# Editing a minibinder against a bacterial purine nucleoside phosphorylase

The target, a bacterial purine nucleoside phosphorylase: MKKHYTVYTANKKNKLKPIYKNLKLNNMPIIKMNQTHSNIIHTITEKPNQALITITNTDGLITSLKNIGLAIKFADCMPIIIQAHHHLCVLHSGRKGTQKKILTKAIKQLKKLTKKDQDYHIWLGPHISNTHYEIDPIKKTTFNMLAETIAQLKSEINLAKNKLIIHSECTHTSNNFYSYRGDNHTKKRNYIICYQH

The starting 81-residue binder: MSEELRKAAEKAKELVKKNAPEIKIESVEASRVKDTILVFLYTKYGIILFFFSDSGDLLDVVVVYSTGGDFKKLKLLKLKL

Predicted complex (target, then binder):
């Protein structure tokens, strides 16, 4: 199963401006999200006229269009990319988005759009690991975002009939990524920008 | 890690040792989601993902590609469980 999309990563080691410059030189508009930790997914049906736009109140984007950059910002929350045949989907999934099942919602929508449930290419990006994602400091409980995400995928598709890739770096412990929890509540963000061709 | 998670992790490691002893397990993670126990076995080739019931019965095994891993080698090992 071959992917037909390109991914750029901006983080502590790779700057965002050169990525924007490269995409602008290739006349590729970029669509950003005003991420609110929701399960809201917006479908892009027309090429934007502006080089850079932001869709308000969304944590997911889906398009069948080629050569449109879809951007996710993150610092501990999981960026997710799904290519379901001719549809490209990007999701921002933190604890709230995972609990609100944004991924389940996206997969159900992609099944309806494609009428297929296999041969998807799914990438689960770097995020905060279970051991560094304490959600109750009194009870010392943590949230395992990866395990919950995998369980949601398994309930919706056959994992053996789809290509699943996991970026196993933890944003908290990696020197490559900004971490909200690990970097003193930084306002800096990592970015994933992808487009299908 | 709870006793049930620890037992599931040990069972997953034993199954890999028995069926694919050439694979070195670099780290292990176990977690419960509802009534299913997930065990992640991290290797230099990829991730071997085990699903167990609450009672410890093996439900499924899936090989998952990791960034930078050699998925062909892991898939060719054909874990028979």
């Amino acid at each position: 199963m071959k992917k037909h999309y390109t991914v750029y990563t901006a983080n502590k080691k790779n700057k965002l401006k050169p990525i924007y410059k490269n995409l602008k030189l290739n006349n590729m508009p970029i669509i950003k999200m005003n991420q609110t930790h929701s399960n809201i997914i917006h479908t892009i049906t027309e090429k934007p006229n502006q080089a850079l736009i932001t869709i308000t109140n969304t944590d997911g984007l889906i398009t069948s269009l080629k050569n449109i950059g879809l951007a996710i910002k993150f610092a501990d929350c999981m960026p997710i990319i799904i290519q379901a045949h001719h549809h490209l989907c990007v999701l921002h999934s933190g604890r709230k988005g995972t609990q609100k099942k944004i991924l389940t919602k996206a997969i159900k929508q992609l099944k309806k759009l494609t009428k297929k449930d296999q041969d998807y290419h799914i990438w689960l990006g770097p995020h905060i690991s279970n051991t560094h994602y304490e959600i109750d400091p009194i009870k010392k409980t943590t949230f395992n975002m990866l395990a919950e995400t995998i369980a949601q995928l398994k309930s919706e598709i056959n994992l053996a009939k789809n290509k699943l890739i996991i970026h196993s770096e933890c944003t908290h412990t990696s020197n490559n990524f900004y971490s909200y929890r690990g970097d003193n509540h930084t306002k800096k963000r990592n970015y994933i920008i992808c487009y299908q061709h | 890690m709870s006793e049930e998670l620890r037992k599931a992790a040990e069972k997953a490691k034993e199954l890999v040792k028995k069926n694919a002893p050439e694979i070195k397990i670099e780290s292990v993670e176990a977690s419960r989601v509802k009534d299913t126990i997930l065990v992640f076995l991290y290797t230099k080739y990829g991730i071997i993902l085990f699903f167990f019931s609450d009672s410890g019965d093996l439900l499924d095994v899936v090989v998952v590609y990791s960034t930078g891993g050699d998925f062909k080698k892991l898939k060719l090992l054909k874990l028979k469980l």

The site includes a target helix carrying L146, A147, I150 and K154, and a neighboring strand running from K163 to H167. The binder lays its sheet against the helix and pairs its fourth strand with the target's strand. Below, every residue numbered above 100 belongs to the target, and the rest belong to the binder.

All structures and outcomes here come from computer prediction, with nothing measured in a lab.

## Trial 1

The edits are S31L, I47Q, F51M and Y65K. S31 hydrogen-bonds to N144, I47 touches I166, and F51 covers I150, K154 and L159. Y65 rests on I165 and makes backbone hydrogen bonds to L164 and I166.

The variant scores far below the start, with no reliable placement on the target. Several contacts change at once, so the cause is unclear.

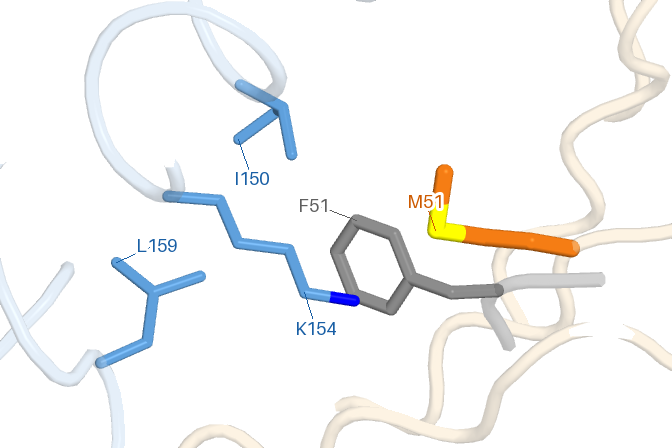
F51M beside I150, K154 and L159, with the old side chain gray, the new one orange and target residues blue. Each close-up shows one of several predicted models, with close polar atoms joined by dashes; the description keeps to bonds found in a majority of the models.

## Trial 2

Next come S31N, V33L, F40Y and F51R. S31 bonds to N144, V33 meets A147, E148 and A151, and both phenylalanines touch I150.

This set is computed to be strongly unfavorable, and its binding position is uncertain. A hydroxyl and a charge may suit the nonpolar helix face poorly.

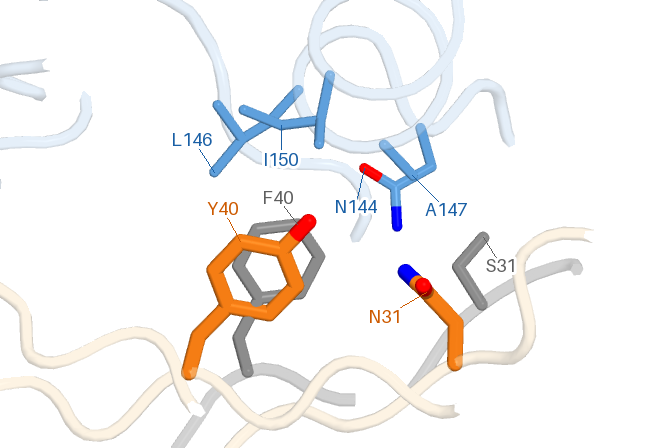
F40Y and S31N with N144, L146, A147 and I150.

## Trial 3

Y65E replaces the tyrosine lying on I165, while K75Q changes a helix residue with no lasting target contact.

The pair comes out ahead in the prediction and becomes the running best. E65 forms a salt bridge with K163 while keeping the I165 contact and the backbone bond to I166. That charge pairing is the likely reason, though K75Q may contribute.

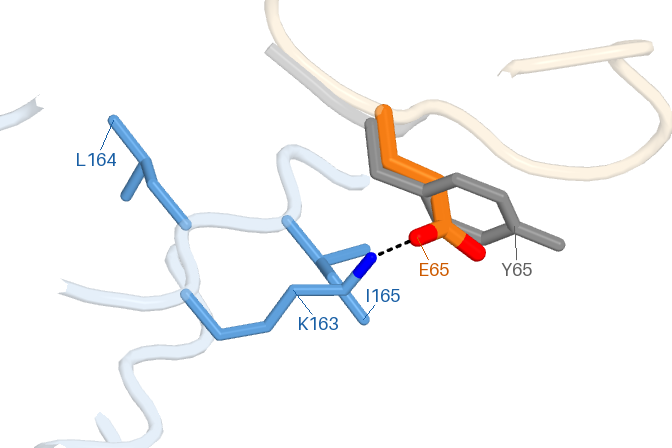
Y65E beside K163, L164 and I165.

## Trial 4

This trial combines S31N, E65D and F71D. S31 bonds to N144, E65 reaches K163 and I165, and F71 grazes K163.

It scores below the running best. Both aspartates form salt bridges with K163, but the shorter D65 leaves I165, and N31 loses the hydrogen bond to N144. Extra charge pairing apparently does not make up the difference.

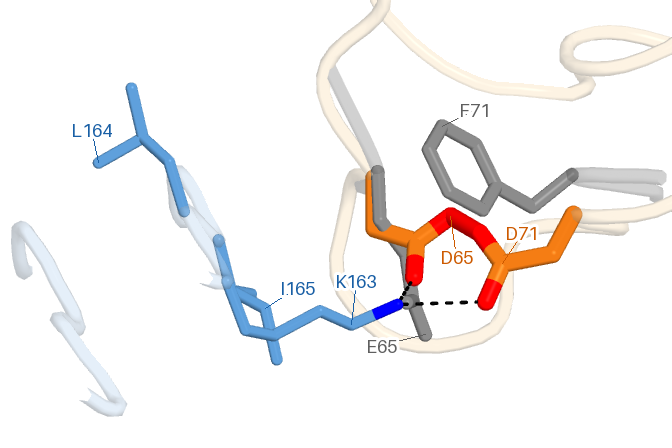
E65D and F71D near K163, L164 and I165.

## Trial 5

S31N and V33N alter the serine bonded to N144 and the valine against A147, E148 and A151.

The design falls far behind in the prediction. N31 again touches N144 without bonding, and N33 hydrogen-bonds to E148 but leaves A147. The drop exceeds trial 4's, which shared S31N, suggesting that position 33 prefers a nonpolar side chain.

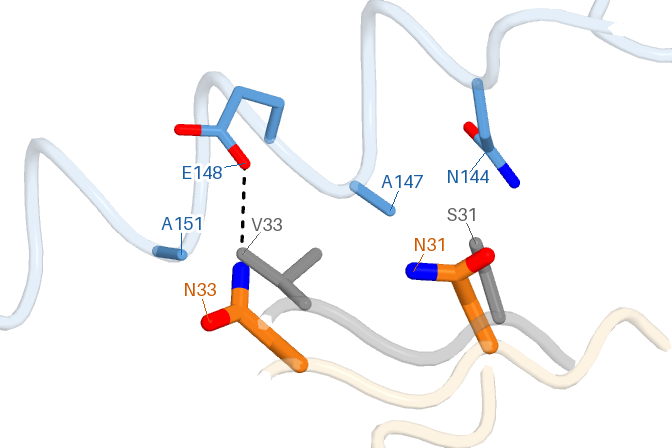
V33N and S31N facing N144, A147, E148 and A151.

## Trial 6

The edits are E29Y, L38Y, V64F and K78H. E29 hydrogen-bonds to N144, L38 sits against A147 and I150, V64 meets L164 and I166, and K78 brushes A160.

Together they are computed to be very unfavorable. All three aromatic rings find added contacts, but the binder shifts and D60 loses its salt bridge to K154. The bulk probably pushes the sheet out of position.

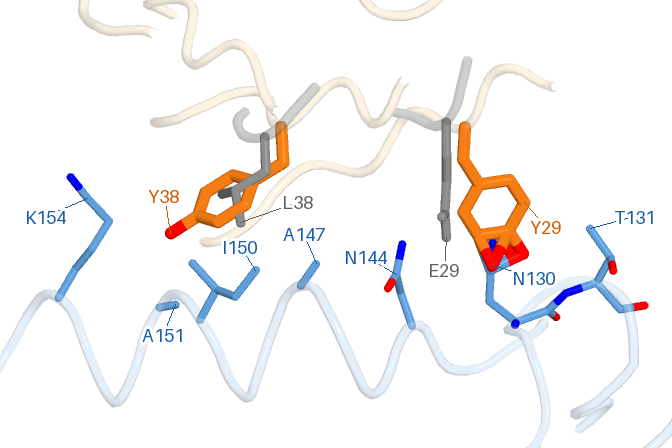
E29Y and L38Y among N130, N144, A147, I150 and K154.

## Trial 7

E29W replaces the hydrogen-bond partner of N144, and L49Q replaces a leucine touching I150.

The result scores far below the running best, and no dependable complex emerges. Either a bulky ring at a polar spot or an amide at a greasy one could be responsible.

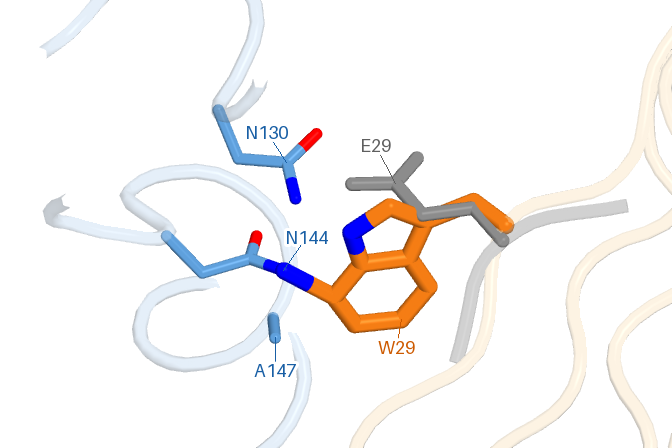
E29W near N130, N144 and A147.

## Trial 8

The same positions, facing N144 and I150, now receive E29I and L49F.

This pair comes out well behind in the prediction. I29 cannot make the side-chain hydrogen bond. F49 reaches I166 as well as I150, but F40 loses I150, suggesting that the new ring crowds its neighbor.

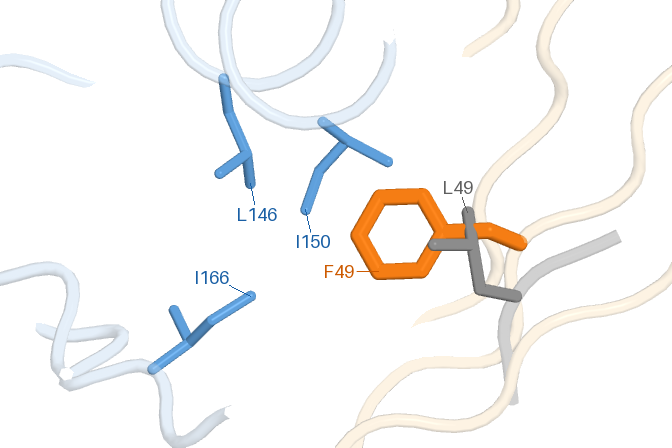
L49F with L146, I150 and I166.

## Trial 9

Here the edits are S31D, L49F, E65L and L81K. The first three positions face N144, I150 and K163 respectively, and L81 has no stable contact.

The computed effect is strongly unfavorable. D31 still bonds to N144, and L65 keeps I165 but gives up the salt bridge. F40 again loses I150 alongside F49, supporting the crowding explanation.

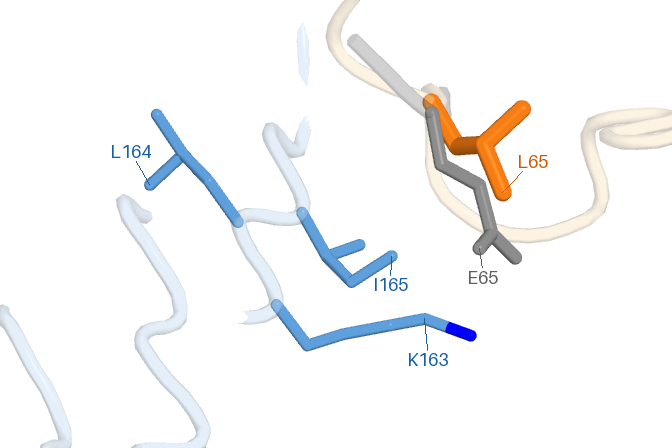
E65L beside K163, L164 and I165.

## Trial 10

L38I and L49M change two leucines that touch I150, with L38 also meeting A147.

The variant scores about level with the running best, which stays in place. I38 keeps only A147, while M49 holds on to I150. Nonpolar replacements of similar size seem tolerated here.

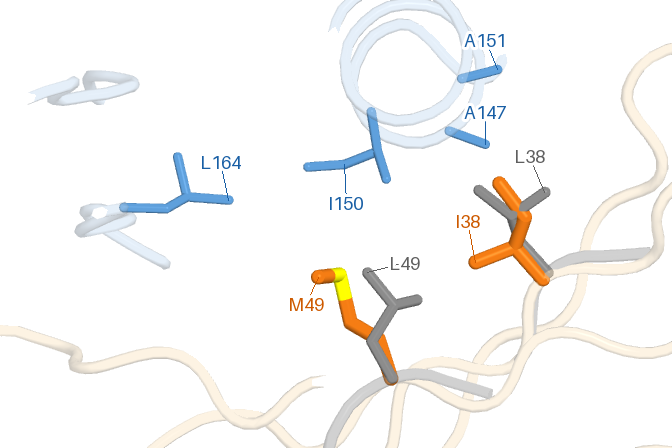
L38I and L49M near A147, I150, A151 and L164.

## Trial 11

This set is E29S, F40V, V64S and F71L. E29 bonds to N144, F40 spans L146, A147 and I150, V64 meets L164 and I166, and F71 skims K163.

It lands far behind in the prediction. S64 gains hydrogen bonds to the target backbone, but S29 and V40 hardly reach the target. The smaller side chains probably leave gaps.

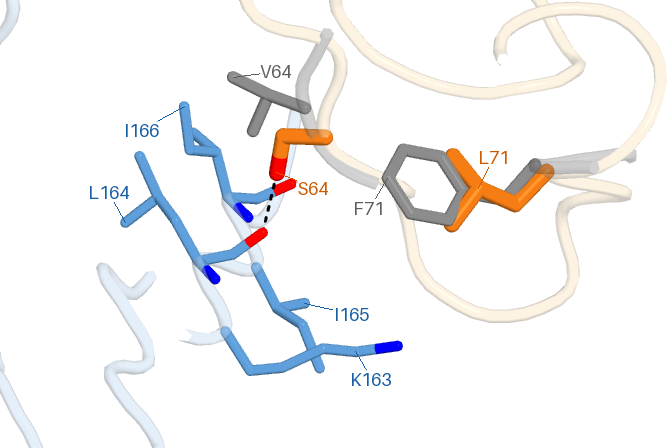
V64S and F71L along K163, L164, I165 and I166.

## Trial 12

The edits are F40M, V62A, E65D and F71A. F40 covers the helix around I150, V62 touches L159, E65 reaches K163 and I165, and F71 lies near K163.

The combination is computed to be unfavorable. A62 retains L159, but M40 loses I150. As in trial 4, D65 keeps the salt bridge without touching I165, so glutamate's extra length may matter.

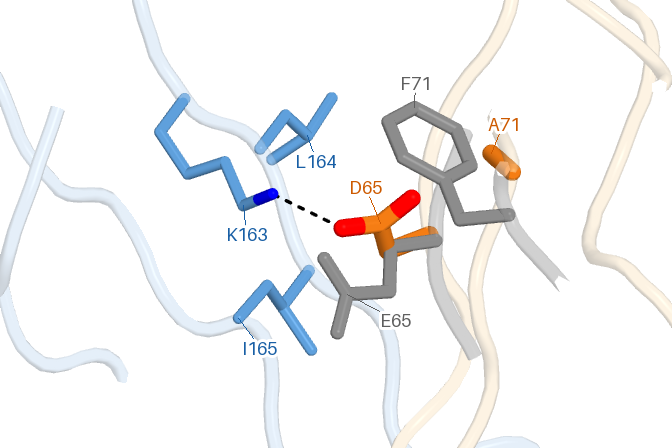
E65D and F71A beside K163, L164 and I165.

## Trial 13

E29H, F51Y, D60E and V64I arrive together. E29 bonds to N144, F51 lies against I150 and K154, D60 pairs with K154, and V64 meets L164 and I166.

The design scores far below the running best. The hydrogen bond and salt bridge survive, but the binder moves, Y51 loosens, and V33 leaves A147 and E148. Each replacement is similar in size or larger, so a disturbed fit is plausible.

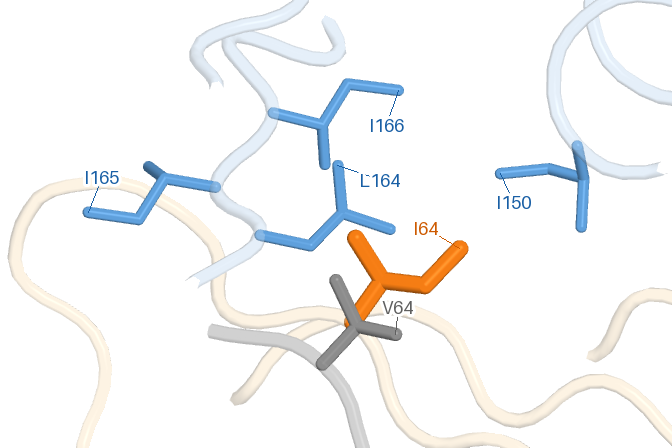
V64I among I150, L164, I165 and I166.

## Trial 14

The edits are L5E, S66T and L79S. S66 lightly touches I166, and neither leucine holds a target contact.

These are computed to be favorable, and all three carry forward. T66 only grazes the target, but neighboring T67 now makes a backbone hydrogen bond to I166 and touches H167, while L49 eases off I150. Threonine favors strands and may extend the pairing, though the other edits could also help.

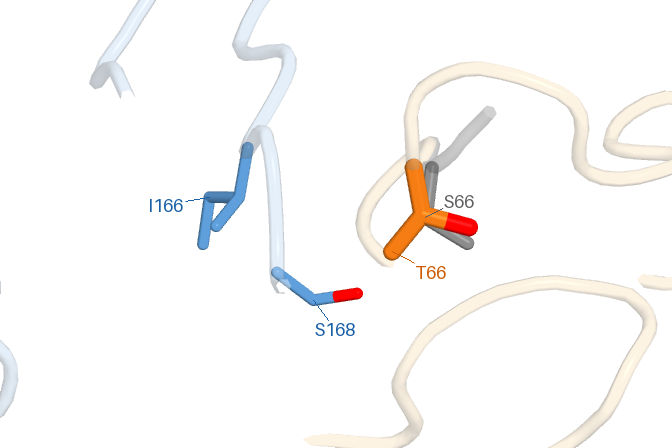
S66T beside I166 and S168.

## Trial 15

Next are F40Y, L49Y and E65R. F40 covers L146, A147 and I150, L49 just reaches I150, and E65 pairs with K163.

The prediction puts this variant far behind, without a trustworthy placement. Arginine could repel K163, and the tyrosines may bury hydroxyls against nonpolar surface.

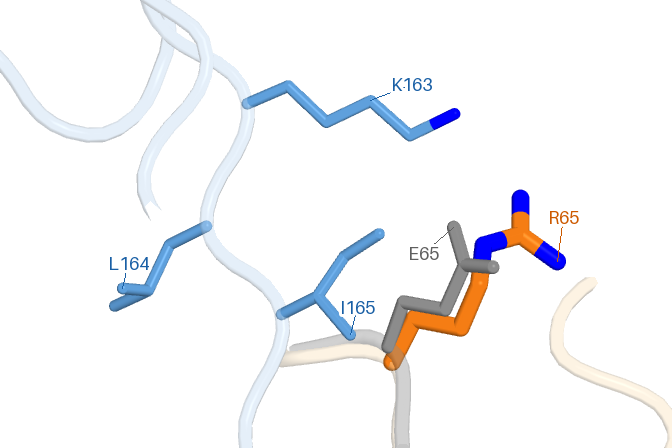
E65R near K163, L164 and I165.

## Trial 16

This trial makes N19K, L49I, T67V and K78G. L49 grazes I150, T67 contacts I166 and H167, and N19 and K78 have no persistent target partners.

It scores above the running best and takes its place. I49 restores close contact with I150, V67 preserves the threonine's contacts, and D60 settles against K154. Isoleucine and valine both suit extended backbones, which may help, but no edit is tested alone.

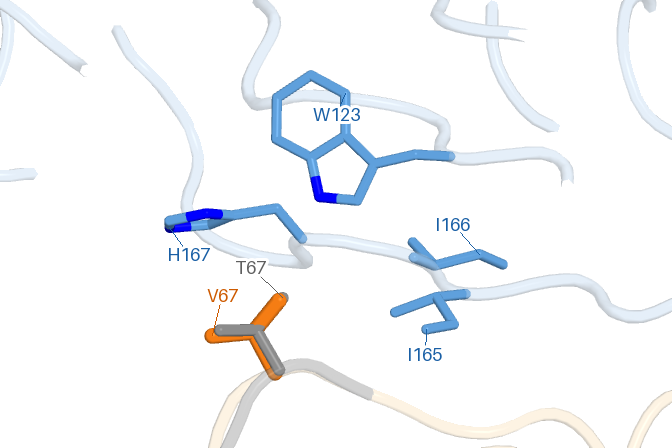
T67V with W123, I165, I166 and H167.

## Trial 17

V33A, L38R and D60K all face the target helix. V33 and L38 share A147, and D60 forms the salt bridge to K154.

The outcome is computed to be heavily unfavorable. A33 and K60 lose contact, R38 scarcely reaches the helix, and F51 and V62 lose I150 and L159 respectively. Reduced nonpolar contact and repulsion from K154 are likely causes.

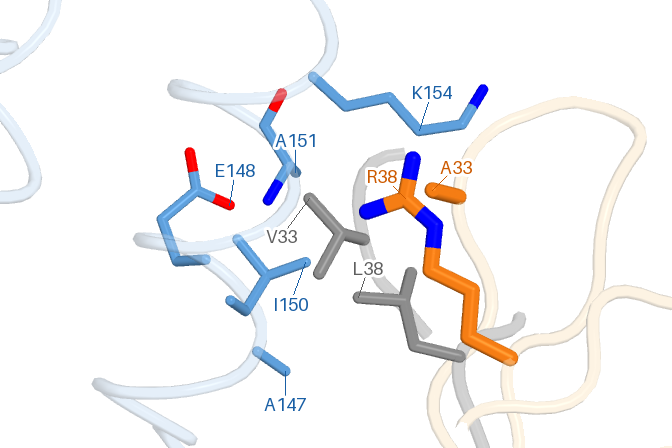
L38R and V33A facing A147, E148, I150, A151 and K154.

## Trial 18

The edits are E29Q, L38V, F51Y and E65K. E29 bonds to N144, L38 and F51 touch I150, and E65 pairs with K163.

This variant comes out far behind in the prediction. Q29 loses the hydrogen bond, V38 and Y51 leave I150, and K65 puts a positive charge beside K163. Any of these could contribute.

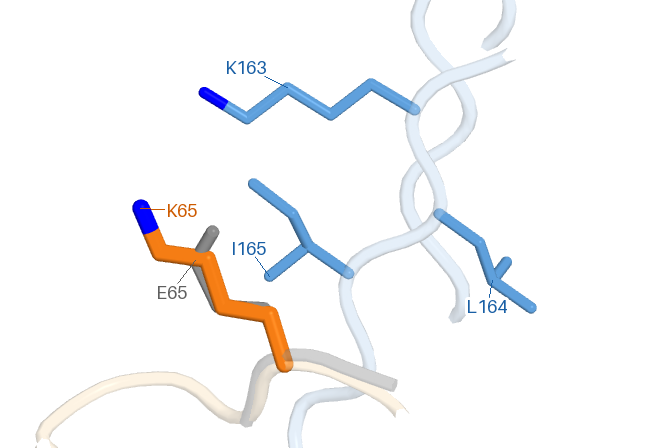
E65K beside K163, L164 and I165.

## The overall best

The design from trial 16 scores far above the start and has a confidently predicted interface. It carries L5E, N19K, L49I, Y65E, S66T, T67V, K75Q, K78G and L79S.

Its sequence: MSEEERKAAEKAKELVKKKAPEIKIESVEASRVKDTILVFLYTKYGIIIFFFSDSGDLLDVVVVETVGGDFKKLQLLGSKL

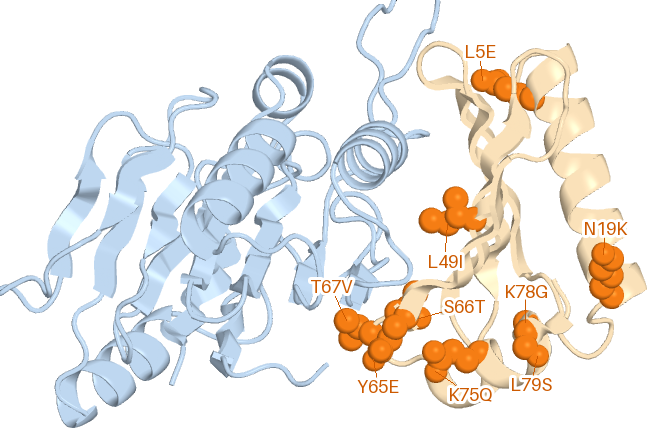
The whole final complex, with the target pale blue, the binder pale orange and side chains that differ from the start as orange spheres.

## What this target wants

The predictions favor a closely fitted nonpolar sheet against the target helix around A147 and I150: V33, L38, F40, F51 and a medium-sized residue such as isoleucine at 49. Beside these, I47, V62 and V64 cover I166, L159 and L164.

At the edges, they favor E29 and S31 hydrogen-bonding to N144, and acids opposite the target's lysines. D60 pairs with K154, and E65 is long enough to reach both K163 and I165. Backbone pairing with I166 accompanies the best designs, with threonine at 66 and threonine or valine at 67.

Since edits came in groups, the warnings are inferences. The predictions argue against positive charges at 60 or 65, new aromatic rings at 29, 38, 49 or 64, and polar or much smaller side chains in the nonpolar patch. Added contacts seem to offer little when they displace the existing fit.